# An antibody Fv at the surface of TrmO

## The starting complex

The target is TrmO, a tRNA (N6-threonylcarbamoyladenosine(37)-N6)-methyltransferase from Bacillota, possibly a single domain of it. All structures here, and every gain, loss or lack of change in binding, come from computation rather than measurement.

Target: MKLVQIGCVHSPYKEKKDAPRQGKLKDTVSQIEIFDEYLSAMQRLSDLTHIIVLYWGDRADRSITMSPTPFDSEPIGVFASRSPNRPNPIAFCVCEIVAIKNNIIEVKNLDALDSSPVLDIKAYAAAIDAYPEAQRKGRGVHG

Starting design: VH: EVQLVESGGVLVKPGGSLKLSCAASGFDFSNYSMSWVRQTPEKRLEWVATIISYIDIKYYTDDVKGRFTVSRDNARNNLFLQMSHLRSEDTGIYYCSRGKNSDRLDFWGRGTTLTVSS VL: DIQMTQSPTSLSVSVGETVTITCRISENIFNQMAWYQQKEGKSPQLLVYAADKLADGVPSRFSGSGSGTQYSLKINSLQSEDFGNYYCQHQGPSSRTFGGGTKVEIK

The two are predicted to dock like this:
């Protein structure tokens, strides 16, 4: 199974320590460069307000399958969490499009470090993707 | 035809300053990211700096941060490298290169030679 | 830090032989490898990008391959104009680096 890189992130976050912690991205703009081979895939991207960006967390520890939790003393499997350290560090980030300039997509809310490989982009569709009622179940159901 | 012509390379003493220029023609300069790459006397290629097309984002290799500044003038199709605090290890041939994407350098100039020696 | 090793450092070959040059890199870079040729007294020229795509005007005897952490440049039936130096390049999040180079010279 071979993945190709379709683009590159340009962001002010050069190292892991420079990135804001969760939910602190609202006013920062990042740039997504799309490579020439994939420019036709950007057709009508300007119709959208929000996109899903899938990028590779190339600084992740890929040997990790369990992570500590912020809400109890028991570790959790990385698939039941959003831990960046995992066997395949494919990050999922919903971003607001600010502008599109040729092959550059300017976005808000991208938490990627500078030079992160972009793997894919999808339209965010609230009617399909949003589950505002979603929650973790009570104690004793974590797997 | 695409042309990149570097100029300004000379002999400079350590600690000196120098500005390199690259004149571009034959293509839409503002559509391309532009880079400086140097070749050491040992024939190693070392990336120095890149300035991204459409956005004013600049990247530098670690050993030149704080000493070198890359800039461009899209109205006049020029790329620049302002260098200060030059060291003997900065000696080499400096190439101007272009890339529409940041994953490759699809055209290179002929280079300009910088020698830093006492 | 990303480690990149280009091998061999040099090759002594005859016209008509097949040449393979390898770059190994310590991290998965998907397909983000480029290859350059530099003939004596000339500037580098792009041969291959995105691991396996030939740049415009490059003869089909050149081919690139690889994914993940290992990449190769192959010259089938080497011609006299192919002698020179070859370099791989990766652009990554922490560095934009070239391989150490491979000198291909006449036997």
């Amino acid at each position: 199974m071979k993945l190709v890189q379709i683009g590159c992130v340009h962001s002010p976050y050069k190292e892991k320590k420079d990135a804001p912690r969760q939910g602190k991205l609202k006013d920062t703009v990042s740039q997504i460069e799309i490579f020439d081979e994939y420019l036709s895939a950007m057709q009508r991207l300007s119709d959208l307000t929000h996109i899903i960006v899938l990028y590779w967390g190339d600084r992740a520890d890929r040997s990790i399958t369990m992570s500590p939790t912020p809400f109890d003393s028991e570790p959790i499997g990385v698939f039941a969490s959003r831990s960046p350290n995992r066997p395949n560090p494919i990050a999922f980030c919903v971003c607001e499009i600010v502008a599109i300039k040729n092959n550059i997509i300017e976005v808000k809310n991208l938490d990627a470090l500078d030079s992160s490989p972009v793997l894919d982009i999808k339209a965010y569709a609230a009617a399909i993707d949003a589950y505002p009622e979603a929650q973790r179940k009570g104690r004793g159901v974590h797997g | 035809e695409v042309q990149l012509v570097e100029s300004g390379g000379v002999l400079v003493k350590p600690g000196g300053s120098l500005k390199l220029s690259c004149a571009a023609s034959g293509f839409d300069f503002s559509n391309y990211s532009m880079s400086w790459v140097r070749q050491t006397p040992e024939k190693r290629l070392e990336w120095v700096a890149t300035i991204i097309s459409y956005i004013d984002i600049k990247y530098y290799t670690d050993d030149v941060k704080g000493r070198f500044t890359v800039s461009r003038d899209n109205a006049r199709n020029n790329l620049f490298l302002q260098m200060s605090h030059l060291r003997s290890e900065d000696t080499g041939i400096y190439y101007c290169s272009r890339g529409k994407n940041s994953d490759r350098l699809d055209f290179w100039g002929r280079g300009t030679t910088l020698t830093v020696s006492s | 830090d990303i480690q990149m090793t280009q091998s061999p450092t040099s090759l002594s070959v005859s016209v008509g032989e097949t040449v393979t040059i390898t770059c190994r890199i310590s991290e998965n870079i998907f397909n983000q490898m480029a290859w350059y040729q530099q003939k004596e007294g000339k500037s580098p020229q792009l041969l291959v990008y995105a691991a396996d795509k030939l740049a415009d005007g490059v003869p089909s005897r050149f081919s690139g391959s690889g994914s993940g952490t290992q990449y190769s440049l192959k010259i089938n039936s080497l011609q006299s104009e192919d002698f020179g130096n070859y370099y791989c390049q990766h652009q990554g999040p922490s560095s934009r680096t070239f391989g150490g180079g491979t000198k291909v010279e006449i036997k």

Numbering is sequential along each chain. Binder residues carry the label VH or VL, and unlabelled residues belong to the target.

In the starting design, CDR-H2 lies against the strand residues H10 and Q31 and reaches N102 and D114. CDR-H3 meets an acidic stretch running from E33 through F35 to D36 and E37. CDR-L1 covers the N-terminal loop and a hydrophobic patch around W56, while CDR-L3 touches S115. Each variant is built on and compared with the reference, the best design so far, which is initially this one.

## The loops around the site

The first variant is VH N101->M + VL K53->A. In CDR-H3, VH N101 contacts F35 and D36 and hydrogen-bonds to the D36 backbone, while VL K53 in CDR-L2 grazes E37. The variant is predicted to bind far worse and has no reliable pose. Losing a polar group and a positive charge beside acidic residues may be responsible.

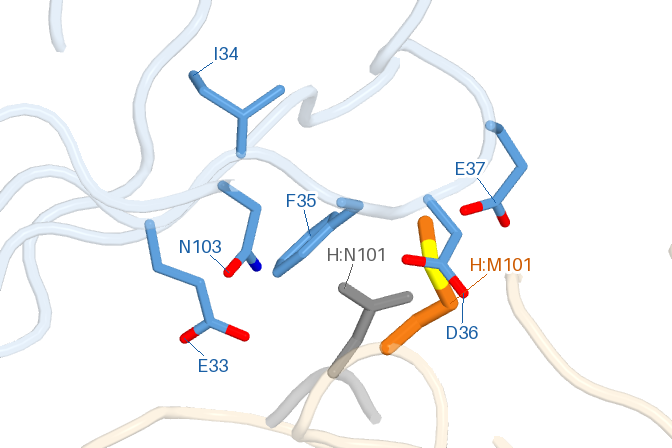
VH N101->M is overlaid on the reference pose near F35, D36 and E37, with the old side chain gray, the new one orange and target residues blue. Dashes in these pictures mark polar contacts in a single prediction; some don't hold up in repeat predictions, and the text doesn't count them.

VH K100->G + VL F30->D replaces a lysine resting on D36 and a CDR-L1 ring packed against L3, W56, P117 and L119. This is expected to reduce affinity sharply, and the binder cannot be placed with confidence. Aspartate probably suits the hydrophobic patch poorly, though the lost lysine may also matter.

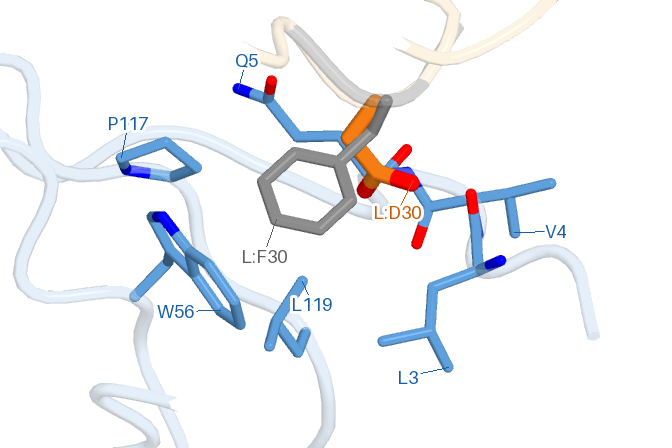
VL F30->D is overlaid on the reference pose among L3, W56, P117 and L119.

VH I52->S + VH N101->M pairs the same methionine with a change to a CDR-H2 residue that leans on H10. The pair is predicted to weaken binding. VH S52 makes no lasting contact, and VH M101 lies against H10 and E33 instead of F35 and D36. VH S102 picks up C8 and F35, which suggests an unfavorable shift of CDR-H3.

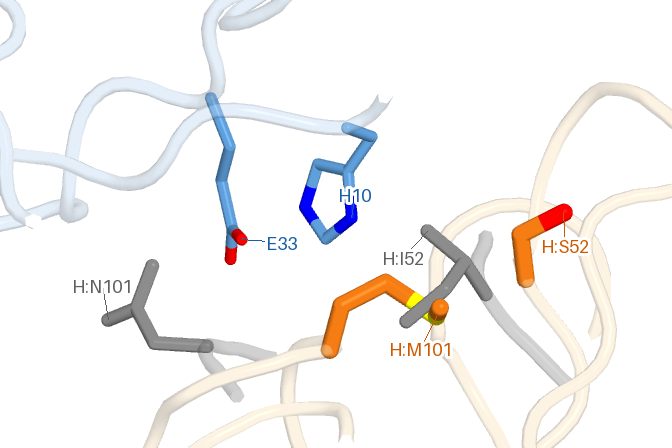
VH I52->S + VH N101->M is shown near H10 and E33, with the earlier binder laid onto the new pose.

VH S102->P + VL F30->Y alters a serine that hydrogen-bonds to E33 through both backbone and side chain, along with the ring on the hydrophobic patch. Predicted binding is much worse, with no dependable pose. Proline lacks both of serine's donors, and the tyrosine hydroxyl may fit badly among nonpolar neighbors.

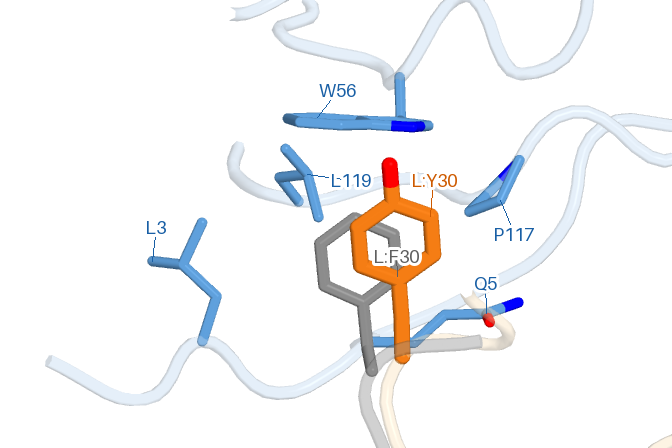
VL F30->Y is overlaid on the reference pose beside L3, W56, P117 and L119.

In VH Y54->S + VL G92->V, the original tyrosine packs against and hydrogen-bonds to N102, and the CDR-L3 glycine only brushes S115. The mutations are predicted to weaken binding greatly, and no clear pose emerges. Serine may be too small to cover N102, or the branched valine may strain its loop.

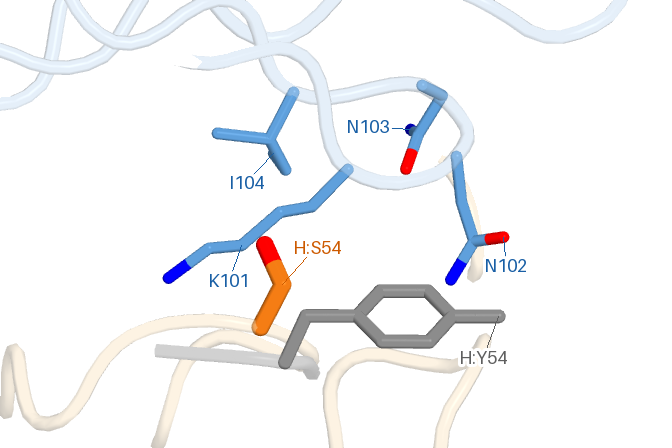
VH Y54->S is shown beside K101, N102, N103 and I104.

## CDR-H3 and the acidic stretch

VH D103->S + VL Y49->F changes an aspartate that touches F35 close to the like-charged E37, and a framework tyrosine that just reaches E37. This variant is predicted to bind better and becomes the reference. VL F49 rests on E37, VH S103 has no stable contact, and VH N101 loses its hold on D36. Relief of charge repulsion is a plausible cause, although the mutations are not tested separately.

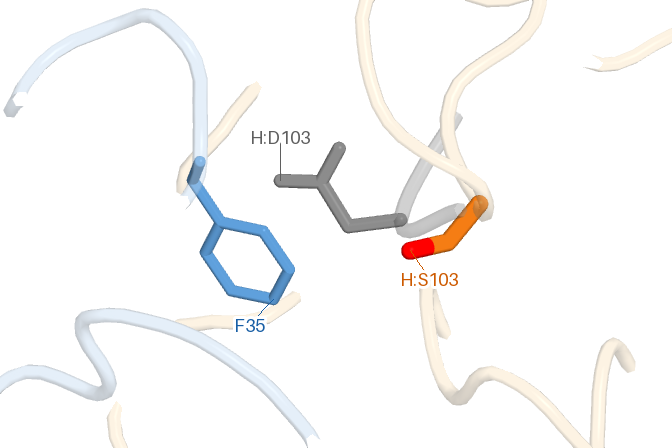
VH D103->S is shown next to F35.

Next comes VH S53->K + VH N101->D. The CDR-H2 serine has no persistent contact, and the asparagine now touches only F35. The pair is expected to enhance affinity, and both mutations are carried forward.

VH K53 hydrogen-bonds to N103, VH D101 restores the bond to the D36 backbone, and VH S103 settles on F35. These gains apparently outweigh placing a negative charge near E33 and E37. They also come at the cost of the VH Y54 hydrogen bond to N102 and the salt bridges from VH R104 to D36 and from VL D52 to K2.

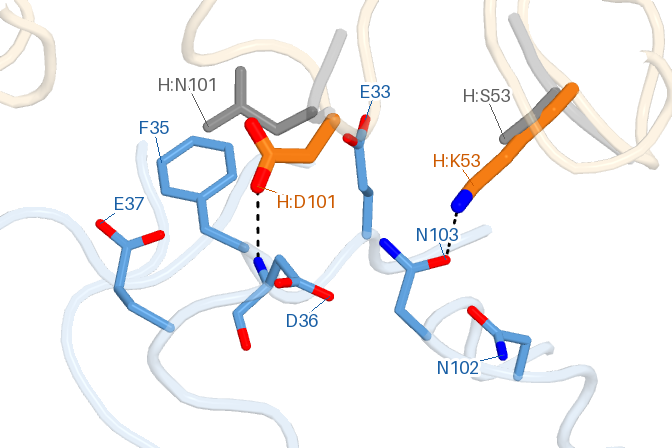
VH S53->K + VH N101->D is shown with E33, F35, D36, E37 and N103.

## CDR-L1 and the N-terminal loop

VL N31->P + VL F49->I replaces an asparagine that sits on V4 and hydrogen-bonds to the Q5 backbone, plus a ring now only marginally touching E37. A large reduction in affinity is expected. VL P31 merely skims K2 and L3, VL I49 makes no steady contact, and CDR-H3 loses interactions with F35 and D36. Proline cannot reproduce the asparagine's hydrogen bond and may distort CDR-L1.

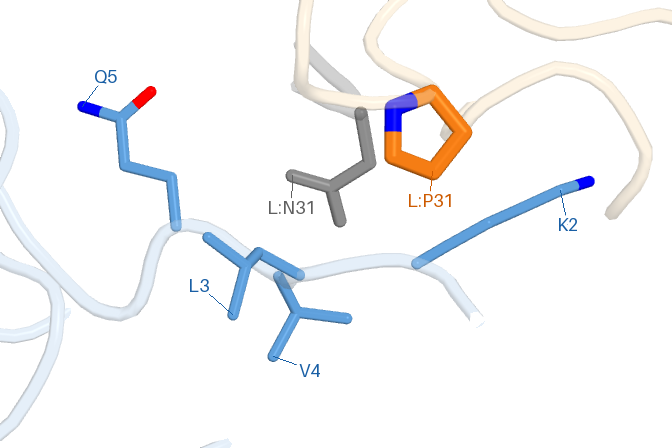
VL N31->P is shown along K2, L3, V4 and Q5.

VH I55->L + VL F30->Y changes the isoleucine against H10 and Q31 and revisits the ring on the hydrophobic patch. The variant is predicted to bind much worse. VH L55 keeps both contacts. VL Y30 gains hydrogen bonds to W56 and the Q5 backbone but leaves L3, P117 and L119, and VL N31 loses its bond to Q5. The new polar contacts seem a poor exchange for hydrophobic packing.

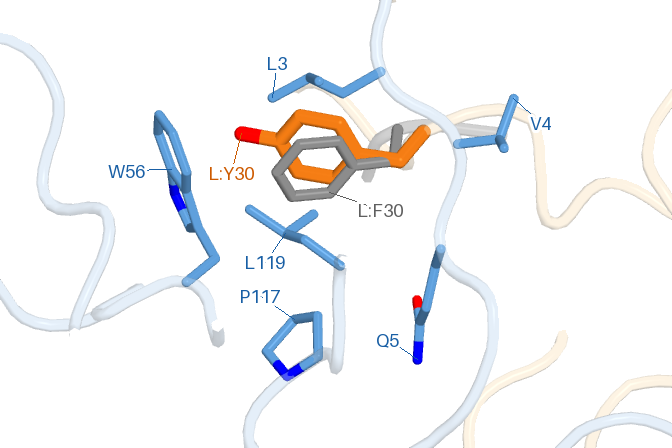
VL F30->Y is shown with L3, V4, Q5, W56, P117 and L119.

## The heavy-chain loops and their light-chain neighbors

VH D101->H + VL Q32->I replaces the aspartate contacting F35 and the D36 backbone, and a CDR-L1 glutamine lying against Q5 and F35. This is predicted to weaken binding substantially. VH H101 retains only F35, VL I32 hardly reaches Q5, and VH K53 trades N103 for a salt bridge with D36. That bridge and another from VL E27 to R62 evidently do not offset the lost contacts.

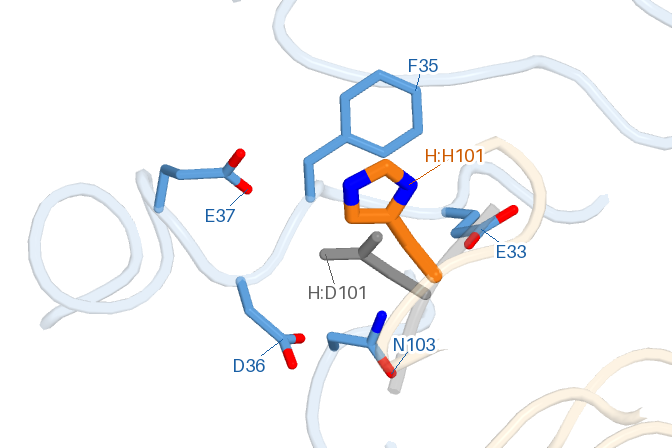
VH D101->H is shown near E33, F35, D36 and E37.

In VH N31->I + VH Y59->F, the CDR-H1 asparagine has no regular target contact, whereas the CDR-H2 tyrosine packs against and hydrogen-bonds to both H10 and D114. Affinity is expected to fall steeply, and the pose is unresolved. The missing hydroxyl is the likelier cause, though an indirect effect of the isoleucine remains possible.

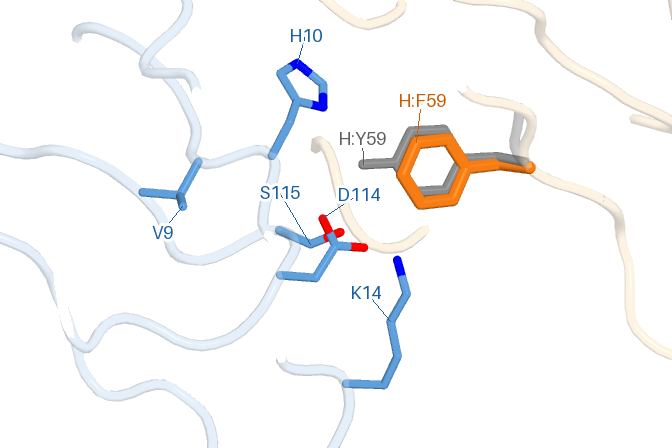
VH Y59->F is overlaid on the reference pose near H10 and D114.

VH D101->G + VL S94->F removes the side chain beside F35 and D36 and replaces a CDR-L3 serine hydrogen-bonded to S115. The result is predicted to bind far worse. VH G101 is only loosely near E33, F35 and D36, VL F94 touches S115 without a hydrogen bond, and VL P93 leaves H10. Each loop probably loses a polar anchor.

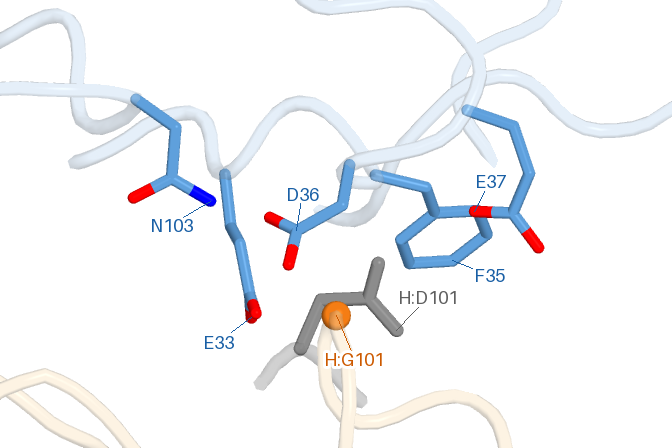
VH D101->G is shown beside E33, F35 and D36.

VH S103->G + VH R104->F changes the serine on F35 and the arginine that forms a salt bridge with E37. The pair is expected to reduce affinity. Neither new residue keeps a target contact. VL K53 takes over the pairing with E37, which apparently does not make up the loss.

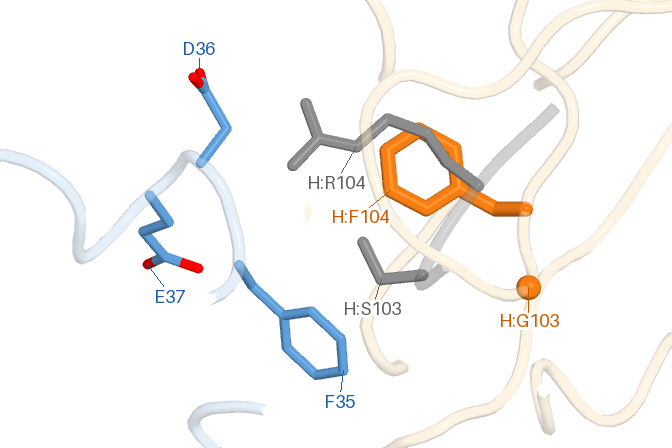
VH S103->G + VH R104->F is shown next to F35, D36 and E37.

VH I55->M + VH D101->Q puts longer side chains at the positions contacting H10 and Q31, and F35 and D36, respectively. It is predicted to bind worse. VH M55 keeps only Q31, VH Q101 keeps only F35, and VH S103 leaves F35, although VH Y54 regains its bond to N102. Removing the negative charge is therefore not enough in this pairing, perhaps because a short side chain fits better.

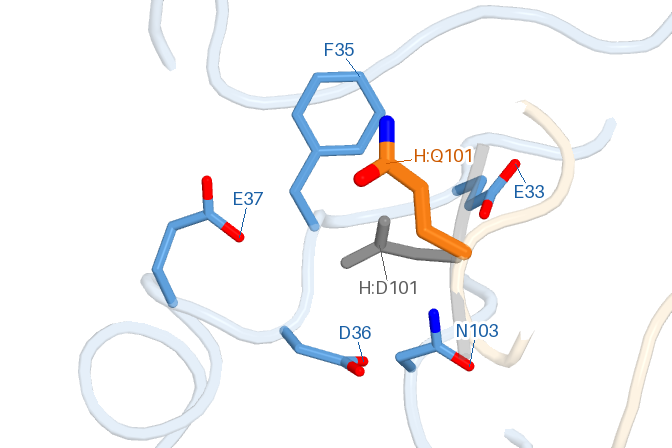
VH D101->Q is shown near E33, F35, D36 and E37.

VL Q32->N + VL G92->K shortens the glutamine against Q5 and F35 and adds a side chain where glycine has no consistent contact. These mutations are predicted to strengthen binding, and the variant becomes the reference. VL N32 hydrogen-bonds to Q5, while VL K92 lies against S115 and forms a salt bridge with D58. Both may contribute, despite VL E27 now sitting near the like-charged D58.

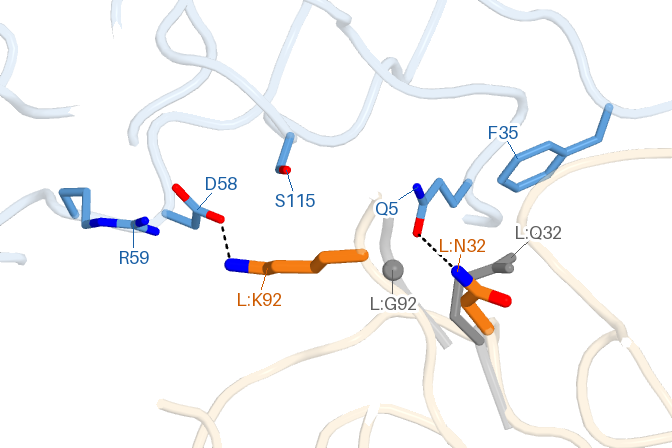
VL Q32->N + VL G92->K is shown with Q5, F35, D58 and S115.

## The resulting interface

The best design carries VH S53->K + VH N101->D + VH D103->S + VL Q32->N + VL Y49->F + VL G92->K. It is predicted to bind far better than the starting design, and its interface is modelled with confidence.

Final design: VH: EVQLVESGGVLVKPGGSLKLSCAASGFDFSNYSMSWVRQTPEKRLEWVATIIKYIDIKYYTDDVKGRFTVSRDNARNNLFLQMSHLRSEDTGIYYCSRGKDSSRLDFWGRGTTLTVSS VL: DIQMTQSPTSLSVSVGETVTITCRISENIFNNMAWYQQKEGKSPQLLVFAADKLADGVPSRFSGSGSGTQYSLKINSLQSEDFGNYYCQHQKPSSRTFGGGTKVEIK

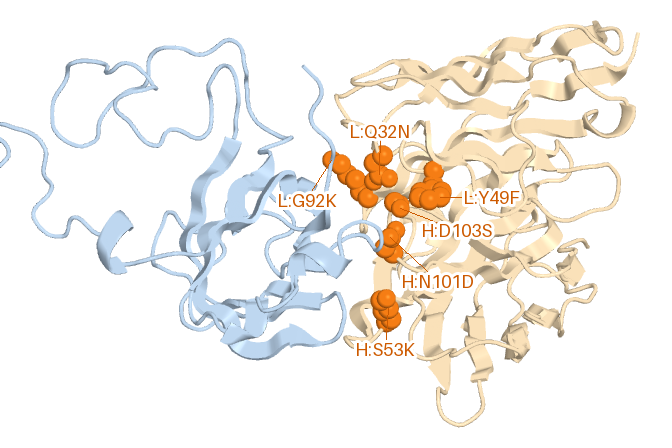
The whole final complex is shown with the target pale blue, the binder pale orange and the side chains that differ from the start as orange spheres.

Because every mutation comes in a pair, preferences at single positions are inferences. The predictions favor phenylalanine at VL 30 over the patch of L3, V4, W56, P117 and L119, with asparagines at VL 31 and VL 32 hydrogen-bonding to Q5. Around H10, they favor isoleucines at VH 52 and VH 55 and a tyrosine at VH 59 that also reaches D114. Tyrosine at VH 54 covers N102, and lysine at VH 53 reaches N103.

Along the acidic stretch, the favored arrangement has short polar residues in the middle (VH D101, VH S102 and VH S103) and positive charges on either side (VH K100 for D36 and VH R104 for E37). In CDR-L3, lysine at VL 92 complements D58, and serine at VL 94 bonds to S115.

The predictions disfavor polar groups on the VL 30 side chain, proline at VL 31 or VH 102, glycine or larger residues at VH 101, and loss of the VH Y59 hydroxyl or the basic residues of CDR-H3. Negative charge near E37 depends on position: the favored design drops it at VH 103 but accepts it at VH 101, where it comes with a hydrogen bond to the target backbone.